# Reading a nanobody interface, one mutation at a time

The target is a Death-on-curing family protein from Alphaproteobacteria.

Target sequence: MTEPFWVSQAGVLRIHDLGLEIGGGAAGLRDAGLLASALARPVNLWAYGETDLFVLAAAYAEGIAGNHPFVDGNKRTGFMTADVFLARHGWLLSPVTDETHADMMVALARGQIDRGQAAAHFRDHAAPVP

Starting nanobody, numbered sequentially along the chain: QVKLQESGGGLVQPGESLTLSCAVSVRLSKIYEVGWYRQAPGKQREMVASIDTDGNIYYLDSVKGRFTVSRDNTKNTVKLQMNSLKPEDTAIYYCNALRLEGFSVKRYWGQGTQVTVSS

This is the structural model for those sequences.
């Protein structure tokens, strides 16, 4: 299994900035350590043998939304980071005009679904890059 | 929409070099990641090299040290310098861009340019 092209902390900060530009909210990184911890989750899973890209993407979403490192936009940033990770590895998530992805992220952040269920959501809404 | 136009492909001998160029129809500052994929006959398309907006670079293991991806934000171009070419590098090379549009990621492709390395 080739090591994935990880989304860097600088990359996540840029995703967060774009998310605020589009959807609003207060700027700010509340805790760089919480962000670093969130970004370590998928790397650690891979290091212990996880090869499923959708589980790794879900780990980004779970870690960022759950650790809440930003003032605002944590769920949005978590989702967009997972989306970018999948896209650079050959999977495009369906664009939606409804609440489908947002509802999944709310459920994940509230602990109503786990990482595996989030991975299934990403898998169900992804298509391979043509 | 983002339009991508490749140039620079051709027929070369093993060990020779080529430079592929890709013109991008929007400012590269609007593009999250840009790079190159290739597809050999009968194979799936694979990422060869890419560079994200923060300058992080990926190379496929088999091209590392021989290929260099770069971008010029002023000219809105992306280049792939291919040195020490081998017959195994024969493929159609596609320029590719990832753009964050709303809360979605979109991927754009060029038409491709043929690189043939004689055996």
């Amino acid at each position: 299994m080739t090591e994935p092209f990880w989304v860097s902390q600088a990359g996540v900060l840029r995703i967060h900035d774009l998310g605020l530009e589009i959807g609003g909210g207060a700027a700010g990184l509340r805790d760089a350590g919480l962000l670093a911890s969130a970004l370590a989750r998928p790397v650690n899973l891979w290091a212990y043998g996880e090869t499923d890209l959708f589980v790794l993407a879900a780990a980004y979403a779970e870690g960022i939304a759950g650790n809440h490192p930003f003032v605002d936009g944590n769920k949005r940033t978590g989702f967009m980071t997972a989306d970018v990770f999948l896209a650079r590895h050959g999977w495009l998530l369906s664009p939606v005009t409804d609440e489908t992805h947002a509802d999944m992220m709310v459920a994940l952040a509230r602990g109503q679904i786990d990482r595996g269920q989030a991975a299934a959501h990403f898998r169900d809404h992804a298509a391979p890059v043509p | 929409q983002v339009k991508l136009q490749e140039s620079g492909g051709g027929l070369v001998q093993p060990g020779e070099s080529l430079t592929l160029s890709c013109a991008v129809s929007v400012r590269l500052s609007k593009i999250y990641e840009v790079g190159w994929y290739r597809q050999a006959p009968g194979k799936q398309r694979e990422m060869v090299a890419s560079i994200d907006t923060d300058g992080n670079i990926y190379y496929l293991d088999s091209v590392k040290g021989r290929f260099t991806v770069s971008r010029d934000n002023t000219k809105n171009t992306v280049k792939l310098q291919m040195n020490s070419l081998k017959p195994e590098d024969t493929a159609i090379y596609y320029c590719n861009a990832l753009r964050l549009e709303g809360f979605s990621v979109k991927r754009y492709w060029g038409q491709g340019t043929q690189v043939t390395v004689s055996s």

The structures and the outcomes below are all computed by models, and no experiment has tested any of them.

## CDR3 against the target's helices

Hey, phenylalanine 103 to glycine: good idea or bad idea for binding?

Prediction: neither, really. Binding holds about steady, and the starting design remains the running best. Phe103 sits in the binder's CDR3 and packs against the target's Ile22, Arg76 and Met80. Glycine has no side chain to replace that ring, so only faint contact remains, with Ile22, Phe79 and Met80. Losing so much packing would normally be expected to cost something, and the contacts don't explain why it doesn't here.

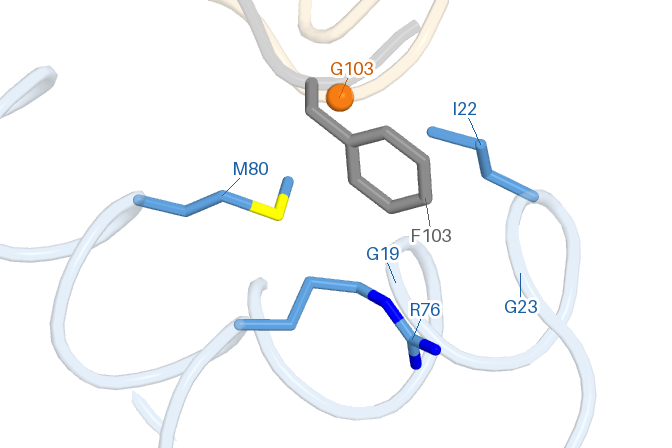
Phenylalanine 103 to glycine, with the old side chain in gray, the new residue in orange and the target's Gly19, Ile22, Gly23, Arg76 and Met80 in blue. Throughout, dashed lines are the polar contacts of just the one model drawn; a bond that most other predictions lack is treated as absent in the text.

May I ask you to tell me whether the leucine 98 to methionine variant binds the target less or more avidly than the running best?

Prediction: more avidly, and the mutation is carried forward. Residue 98, also in CDR3, packs on the target's Ala87 and Arg88 both before and after the change. The list of contacts therefore doesn't account for the gain. One possible reason is that methionine's longer, unbranched side chain settles more easily against this mixed surface, where a small nonpolar residue sits beside a long charged one.

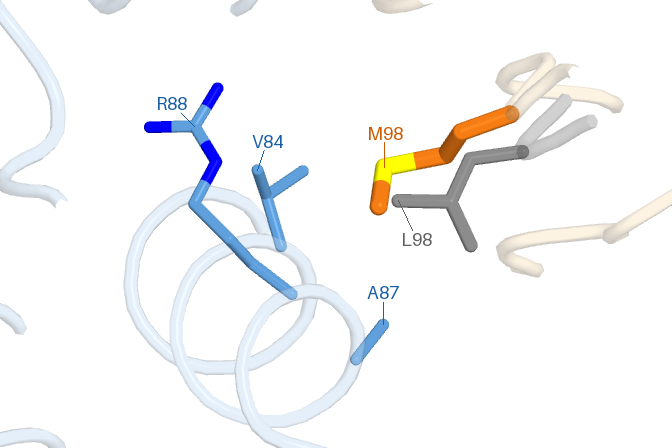
Leucine 98 to methionine, beside the target's Val84, Ala87 and Arg88.

## CDR2 beside Ala10 and Gly11

Would aspartate 54 to asparagine help or hurt the interaction with the target?

Prediction: hurt. The variant ranks below the running best, which stays as it was. In CDR2, Asp54 packs on the target's Ala10 and its side chain hydrogen-bonds to the backbone of Gly11. Asparagine hydrogen-bonds to the backbone of Ala10 instead, and the packing on Ala10 is gone. The likely reason is that one hydrogen bond merely replaces another while nonpolar contact is lost. Nearby, the binder's Asn56 also loses its hydrogen bond to the target's Ser8.

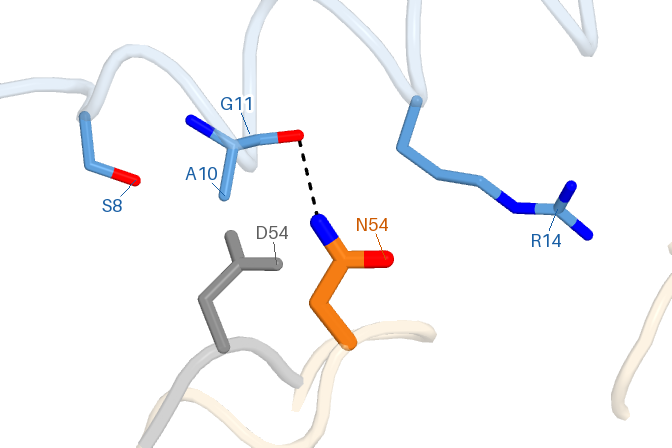
Aspartate 54 to asparagine, near the target's Ser8, Ala10, Gly11 and Arg14.

## CDR3 from Val129 back to Ile22

Does arginine 107 to phenylalanine make this binder stickier to the target?

Prediction: yes, much stickier. This is a large gain, and the mutation joins methionine 98 in the running best. Arg107, in CDR3, reaches the target through a side-chain hydrogen bond to the backbone of Ala87. Phenylalanine gives up that bond and packs on Ala87 and Val129. The surface here is largely nonpolar, so an uncharged, greasy side chain probably suits it better than a charged one. The gain comes even though the binder's Asp52 loses its salt bridge with the target's Arg88.

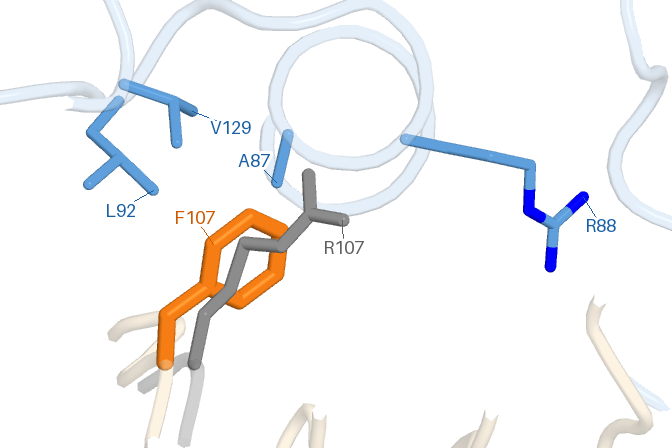
Arginine 107 to phenylalanine, with the target's Ala87, Arg88, Leu92 and Val129.

Would you kindly tell me whether the phenylalanine 103 to leucine variant is a gain or a loss for binding, in your view?

Prediction: seemingly a loss, so Phe103 stays. Leucine keeps the packing on the target's Ile22, Arg76 and Met80 and even adds Val96, so the contacts don't explain the drop. It is also an odd companion to the glycine variant, which removes far more of the side chain and comes out level. That comparison was made before positions 98 and 107 changed, though, so the two results aren't strictly side by side.

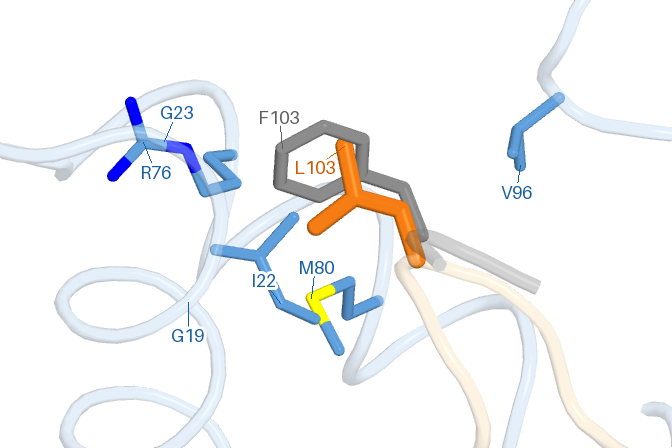
Phenylalanine 103 to leucine, among the target's Gly19, Ile22, Gly23, Arg76, Met80 and Val96.

## CDR1 and CDR2, from Arg88 to Arg14

Hey, glutamate 33 to tyrosine: good idea or bad idea for binding?

Prediction: bad idea; binding drops sharply, and the running best keeps its glutamate. Glu33, in CDR1, forms a salt bridge with the target's Arg88. Tyrosine still packs on that arginine but has no negative charge to offer it. Asp52 picks up a salt bridge with Arg88 in this variant, and other hydrogen bonds appear nearby, yet they don't rescue the score. The lost charge pairing is the probable reason, though neighboring Tyr32 also loses its contacts with the target's Gly11 and Arg14.

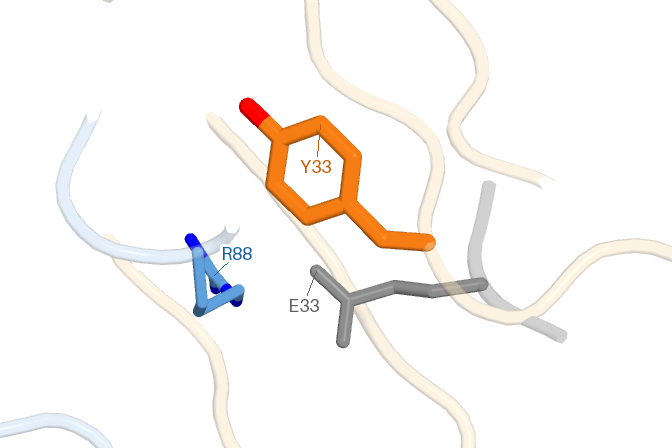
Glutamate 33 to tyrosine, facing the target's Arg88.

May I ask you to tell me whether the aspartate 54 to threonine variant binds less or more avidly than the running best?

Prediction: more avidly, and threonine 54 is carried forward. Like the aspartate, threonine packs on the target's Ala10, but it doesn't hydrogen-bond to the backbone of Gly11. Asparagine at this position does the reverse, keeping a hydrogen bond and losing the packing. Taken together, the two variants suggest that contact with Ala10 counts for more here than a side-chain hydrogen bond. Asn56 loses its bond to Ser8 in both, so that loss can't be what separates them.

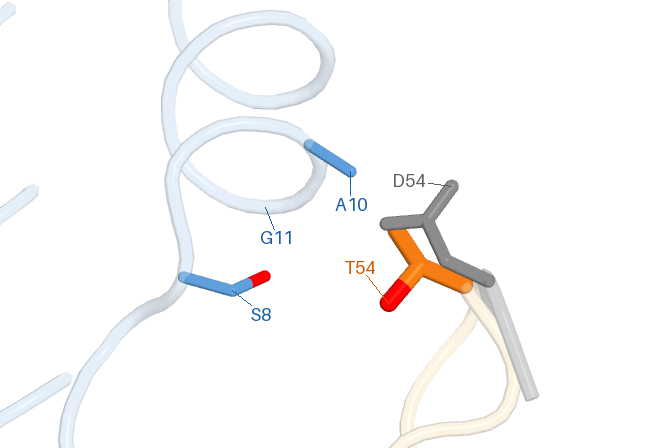
Aspartate 54 to threonine, near the target's Ser8, Ala10 and Gly11.

Would tyrosine 32 to arginine help or hurt the interaction with the target?

Prediction: hurt, and badly. The running best keeps Tyr32, a CDR1 residue that packs on the target's Gly11, Arg14, Ile15 and Val84 and hydrogen-bonds to the backbone of Gly11. The modelled arginine has no position that can be trusted, so its contacts can't be read. A plausible reason for the drop is charge: the mutation swaps an aromatic ring for a positive group close to the target's own positive Arg14.

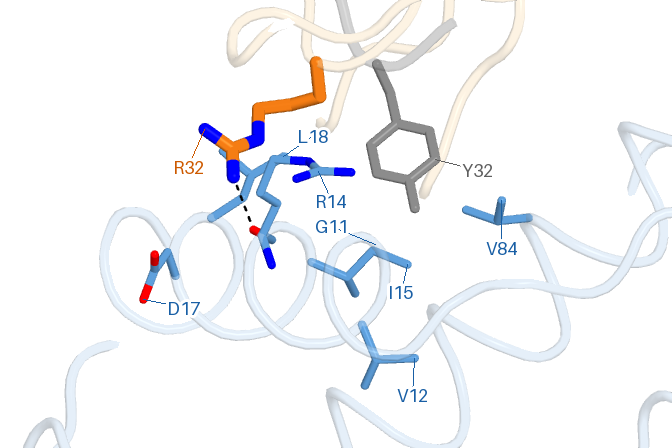
Tyrosine 32 to arginine, near the target's Gly11, Val12, Arg14, Ile15, Asp17, Leu18 and Val84.

## The middle of CDR3, around Asp83 and Pro95

Does serine 104 to leucine make this binder stickier to the target?

Prediction: yes, stickier, and leucine 104 enters the running best. Ser104 has only a glancing contact with the target's Asp83. Leucine packs on Phe79, Leu93 and Pro95, three nonpolar residues. The inference is simple: a small polar side chain leaves this greasy patch unused, and a larger nonpolar one covers it.

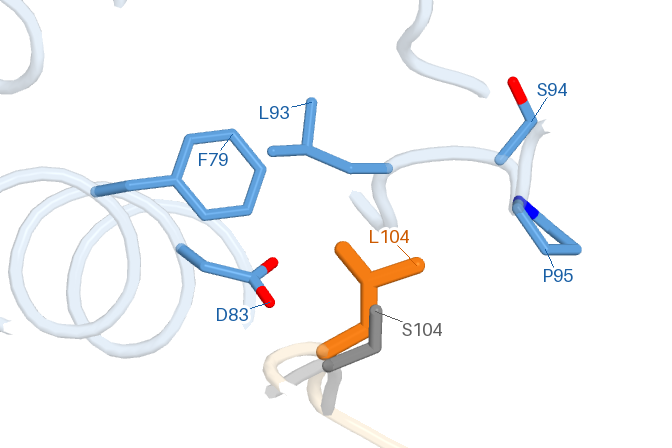
Serine 104 to leucine, with the target's Phe79, Asp83, Leu93, Ser94 and Pro95.

Would you kindly tell me whether the valine 105 to asparagine variant is a gain or a loss for binding, in your view?

Prediction: seemingly a loss, and Val105 stays. Valine packs on the target's Asp83, Val84 and Ala87, while its backbone hydrogen-bonds to Asp83. Asparagine keeps the backbone bond and adds side-chain hydrogen bonds to Asp83, but the packing disappears. The extra polar contacts probably don't repay the lost nonpolar ones. Leu100 and Phe103 also give up some of their packing in this variant.

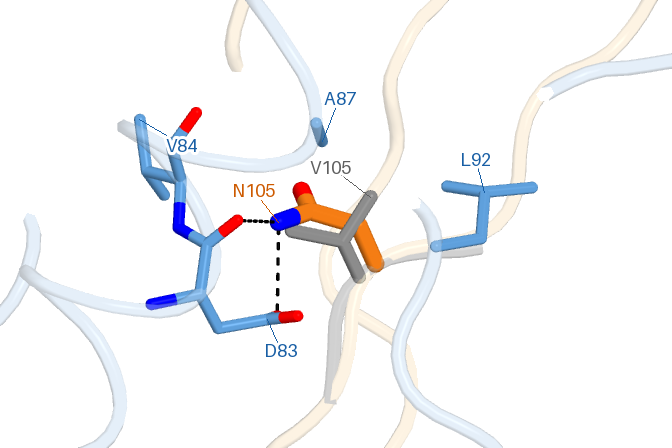
Valine 105 to asparagine, with the target's Asp83, Val84, Ala87 and Leu92.

## The edges of CDR2 and CDR3

Hey, isoleucine 57 to tyrosine: good idea or bad idea for binding?

Prediction: neither, really. Binding holds about steady, and the running best is unchanged. Ile57, in CDR2, just grazes the target's Phe5, and the tyrosine makes no lasting contact at all. With so little at stake on either side, a flat result is unsurprising. The hydrogen bond from the backbone of Ser29 to the target's Arg14 is lost as well, at no visible cost.

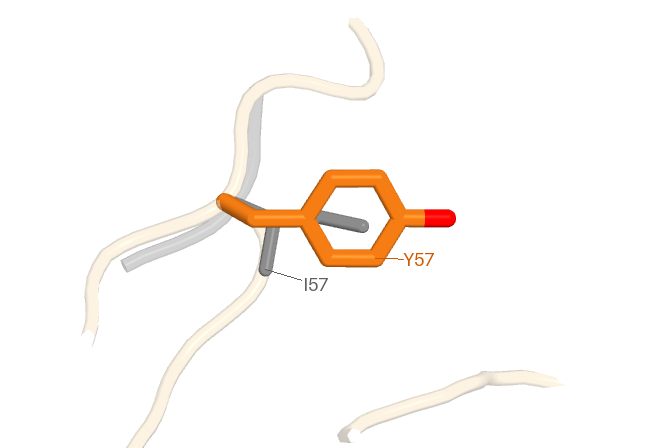
Isoleucine 57 to tyrosine, where no target residue lies close enough to be drawn.

May I ask you to tell me whether the glycine 102 to alanine variant binds less or more avidly than the running best?

Prediction: about equally avidly, so Gly102 stays. This CDR3 residue only brushes the target's Ile22, and so does its replacement. Alanine adds a single methyl group, probably too small a change to matter at such a light contact. Leu104 no longer packs on Leu93 here, though it keeps its other partners.

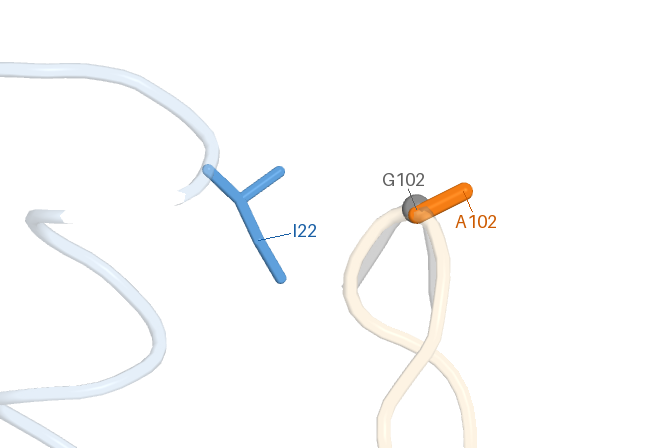
Glycine 102 to alanine, beside the target's Ile22.

Would threonine 54 to valine help or hurt the interaction with the target?

Prediction: neither, really; the two come out about level, and threonine is kept. Valine packs on the target's Ala10, as threonine does, and on Gly11 too. The two side chains are similar in size and shape, so the swap mostly trades a hydroxyl for a methyl. That fits the idea that packing on Ala10 is what this position supplies.

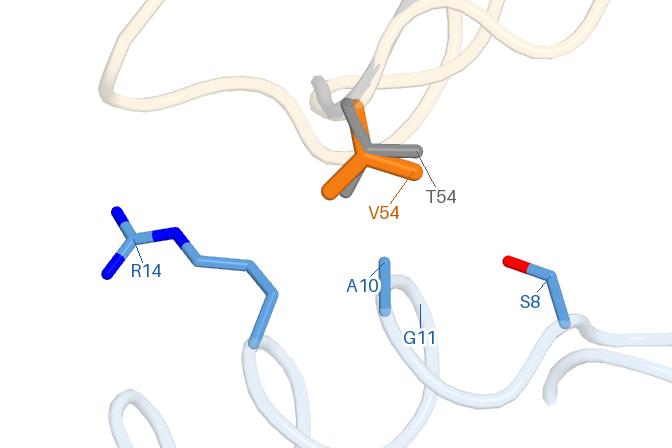
Threonine 54 to valine, near the target's Ser8, Ala10, Gly11 and Arg14.

Does serine 50 to tyrosine make this binder stickier to the target?

Prediction: no, less sticky, and Ser50 stays. The serine, in CDR2, lightly touches the target's Phe5. Tyrosine does little more, adding a light touch on Arg88, while Glu33 gains packing on that same arginine. Nothing in these contacts explains the drop. Tyrosine's much greater bulk may fit poorly here, but that is a guess.

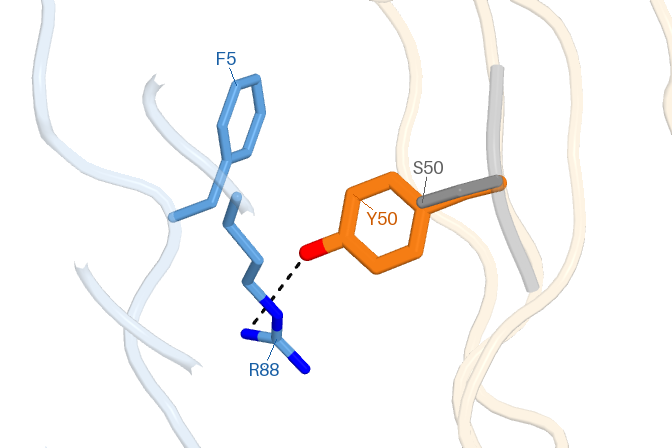
Serine 50 to tyrosine, near the target's Phe5 and Arg88.

## Back to Val129 and Gly11

Would you kindly tell me whether the phenylalanine 107 to leucine variant is a gain or a loss for binding, in your view?

Prediction: seemingly neither; a wash, and phenylalanine stays. Phe107 packs on the target's Ala87, Leu92 and Val129, whereas leucine keeps only Leu92. Tyr37 gains a side-chain hydrogen bond to the backbone of Ala87, which may offset part of that loss. Since leucine holds level, the position seems to need a nonpolar side chain more than an aromatic one.

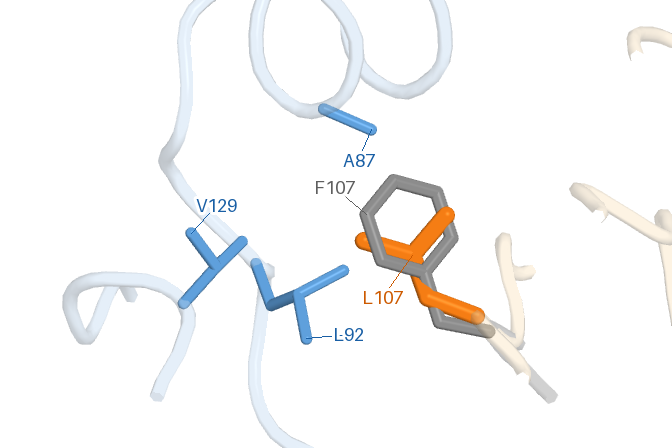
Phenylalanine 107 to leucine, with the target's Ala87, Leu92 and Val129.

Hey, tyrosine 32 to phenylalanine: good idea or bad idea for binding?

Prediction: neither, really. Binding holds about steady, and tyrosine is kept. Phenylalanine retains all the packing on the target's Gly11, Arg14, Ile15 and Val84 and loses only the hydrogen bond to the backbone of Gly11. The ring therefore appears to matter more than the hydroxyl.

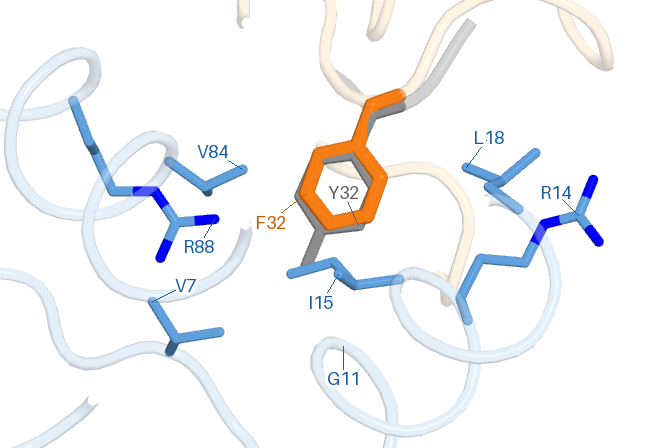
Tyrosine 32 to phenylalanine, with the target's Val7, Gly11, Arg14, Ile15, Leu18, Val84 and Arg88.

## What this target wants from a binder

The overall best design carries four mutations: leucine 98 to methionine, arginine 107 to phenylalanine, aspartate 54 to threonine and serine 104 to leucine. It is predicted to be far better than the starting nanobody.

Final design: QVKLQESGGGLVQPGESLTLSCAVSVRLSKIYEVGWYRQAPGKQREMVASIDTTGNIYYLDSVKGRFTVSRDNTKNTVKLQMNSLKPEDTAIYYCNAMRLEGFLVKFYWGQGTQVTVSS

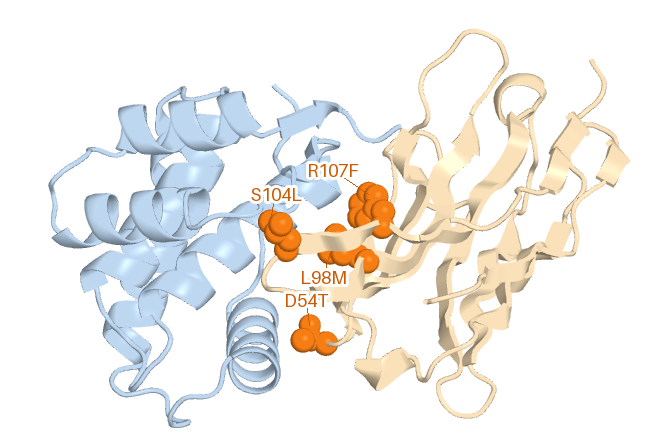
The whole final complex, with the target in pale blue, the binder in pale orange and the side chains that differ from the start shown as orange spheres.

The predictions favor nonpolar side chains along much of CDR3. Position 107 does well with phenylalanine or leucine against Ala87, Leu92 and Val129; position 104 with leucine against Phe79, Leu93 and Pro95; and position 105 with valine beside Val84 and Ala87. Methionine is favored at 98, for reasons the contacts leave open. Position 103 is harder to read, since glycine comes out level and leucine worse, so phenylalanine is simply the safe choice.

In CDR1, the predictions favor a negative charge at position 33 to meet the target's Arg88, and an aromatic ring at position 32, with or without its hydroxyl. In CDR2, they favor a small, branched side chain such as threonine or valine at position 54, packed on Ala10.

They also suggest what to avoid: a positive charge at 32, near Arg14; the loss of the acid at 33; polar replacements that give up packing, as asparagine does at 54 and 105; and a bulky tyrosine at 50. Positions 57 and 102 touch the target so lightly that the single change tried at each makes little predicted difference.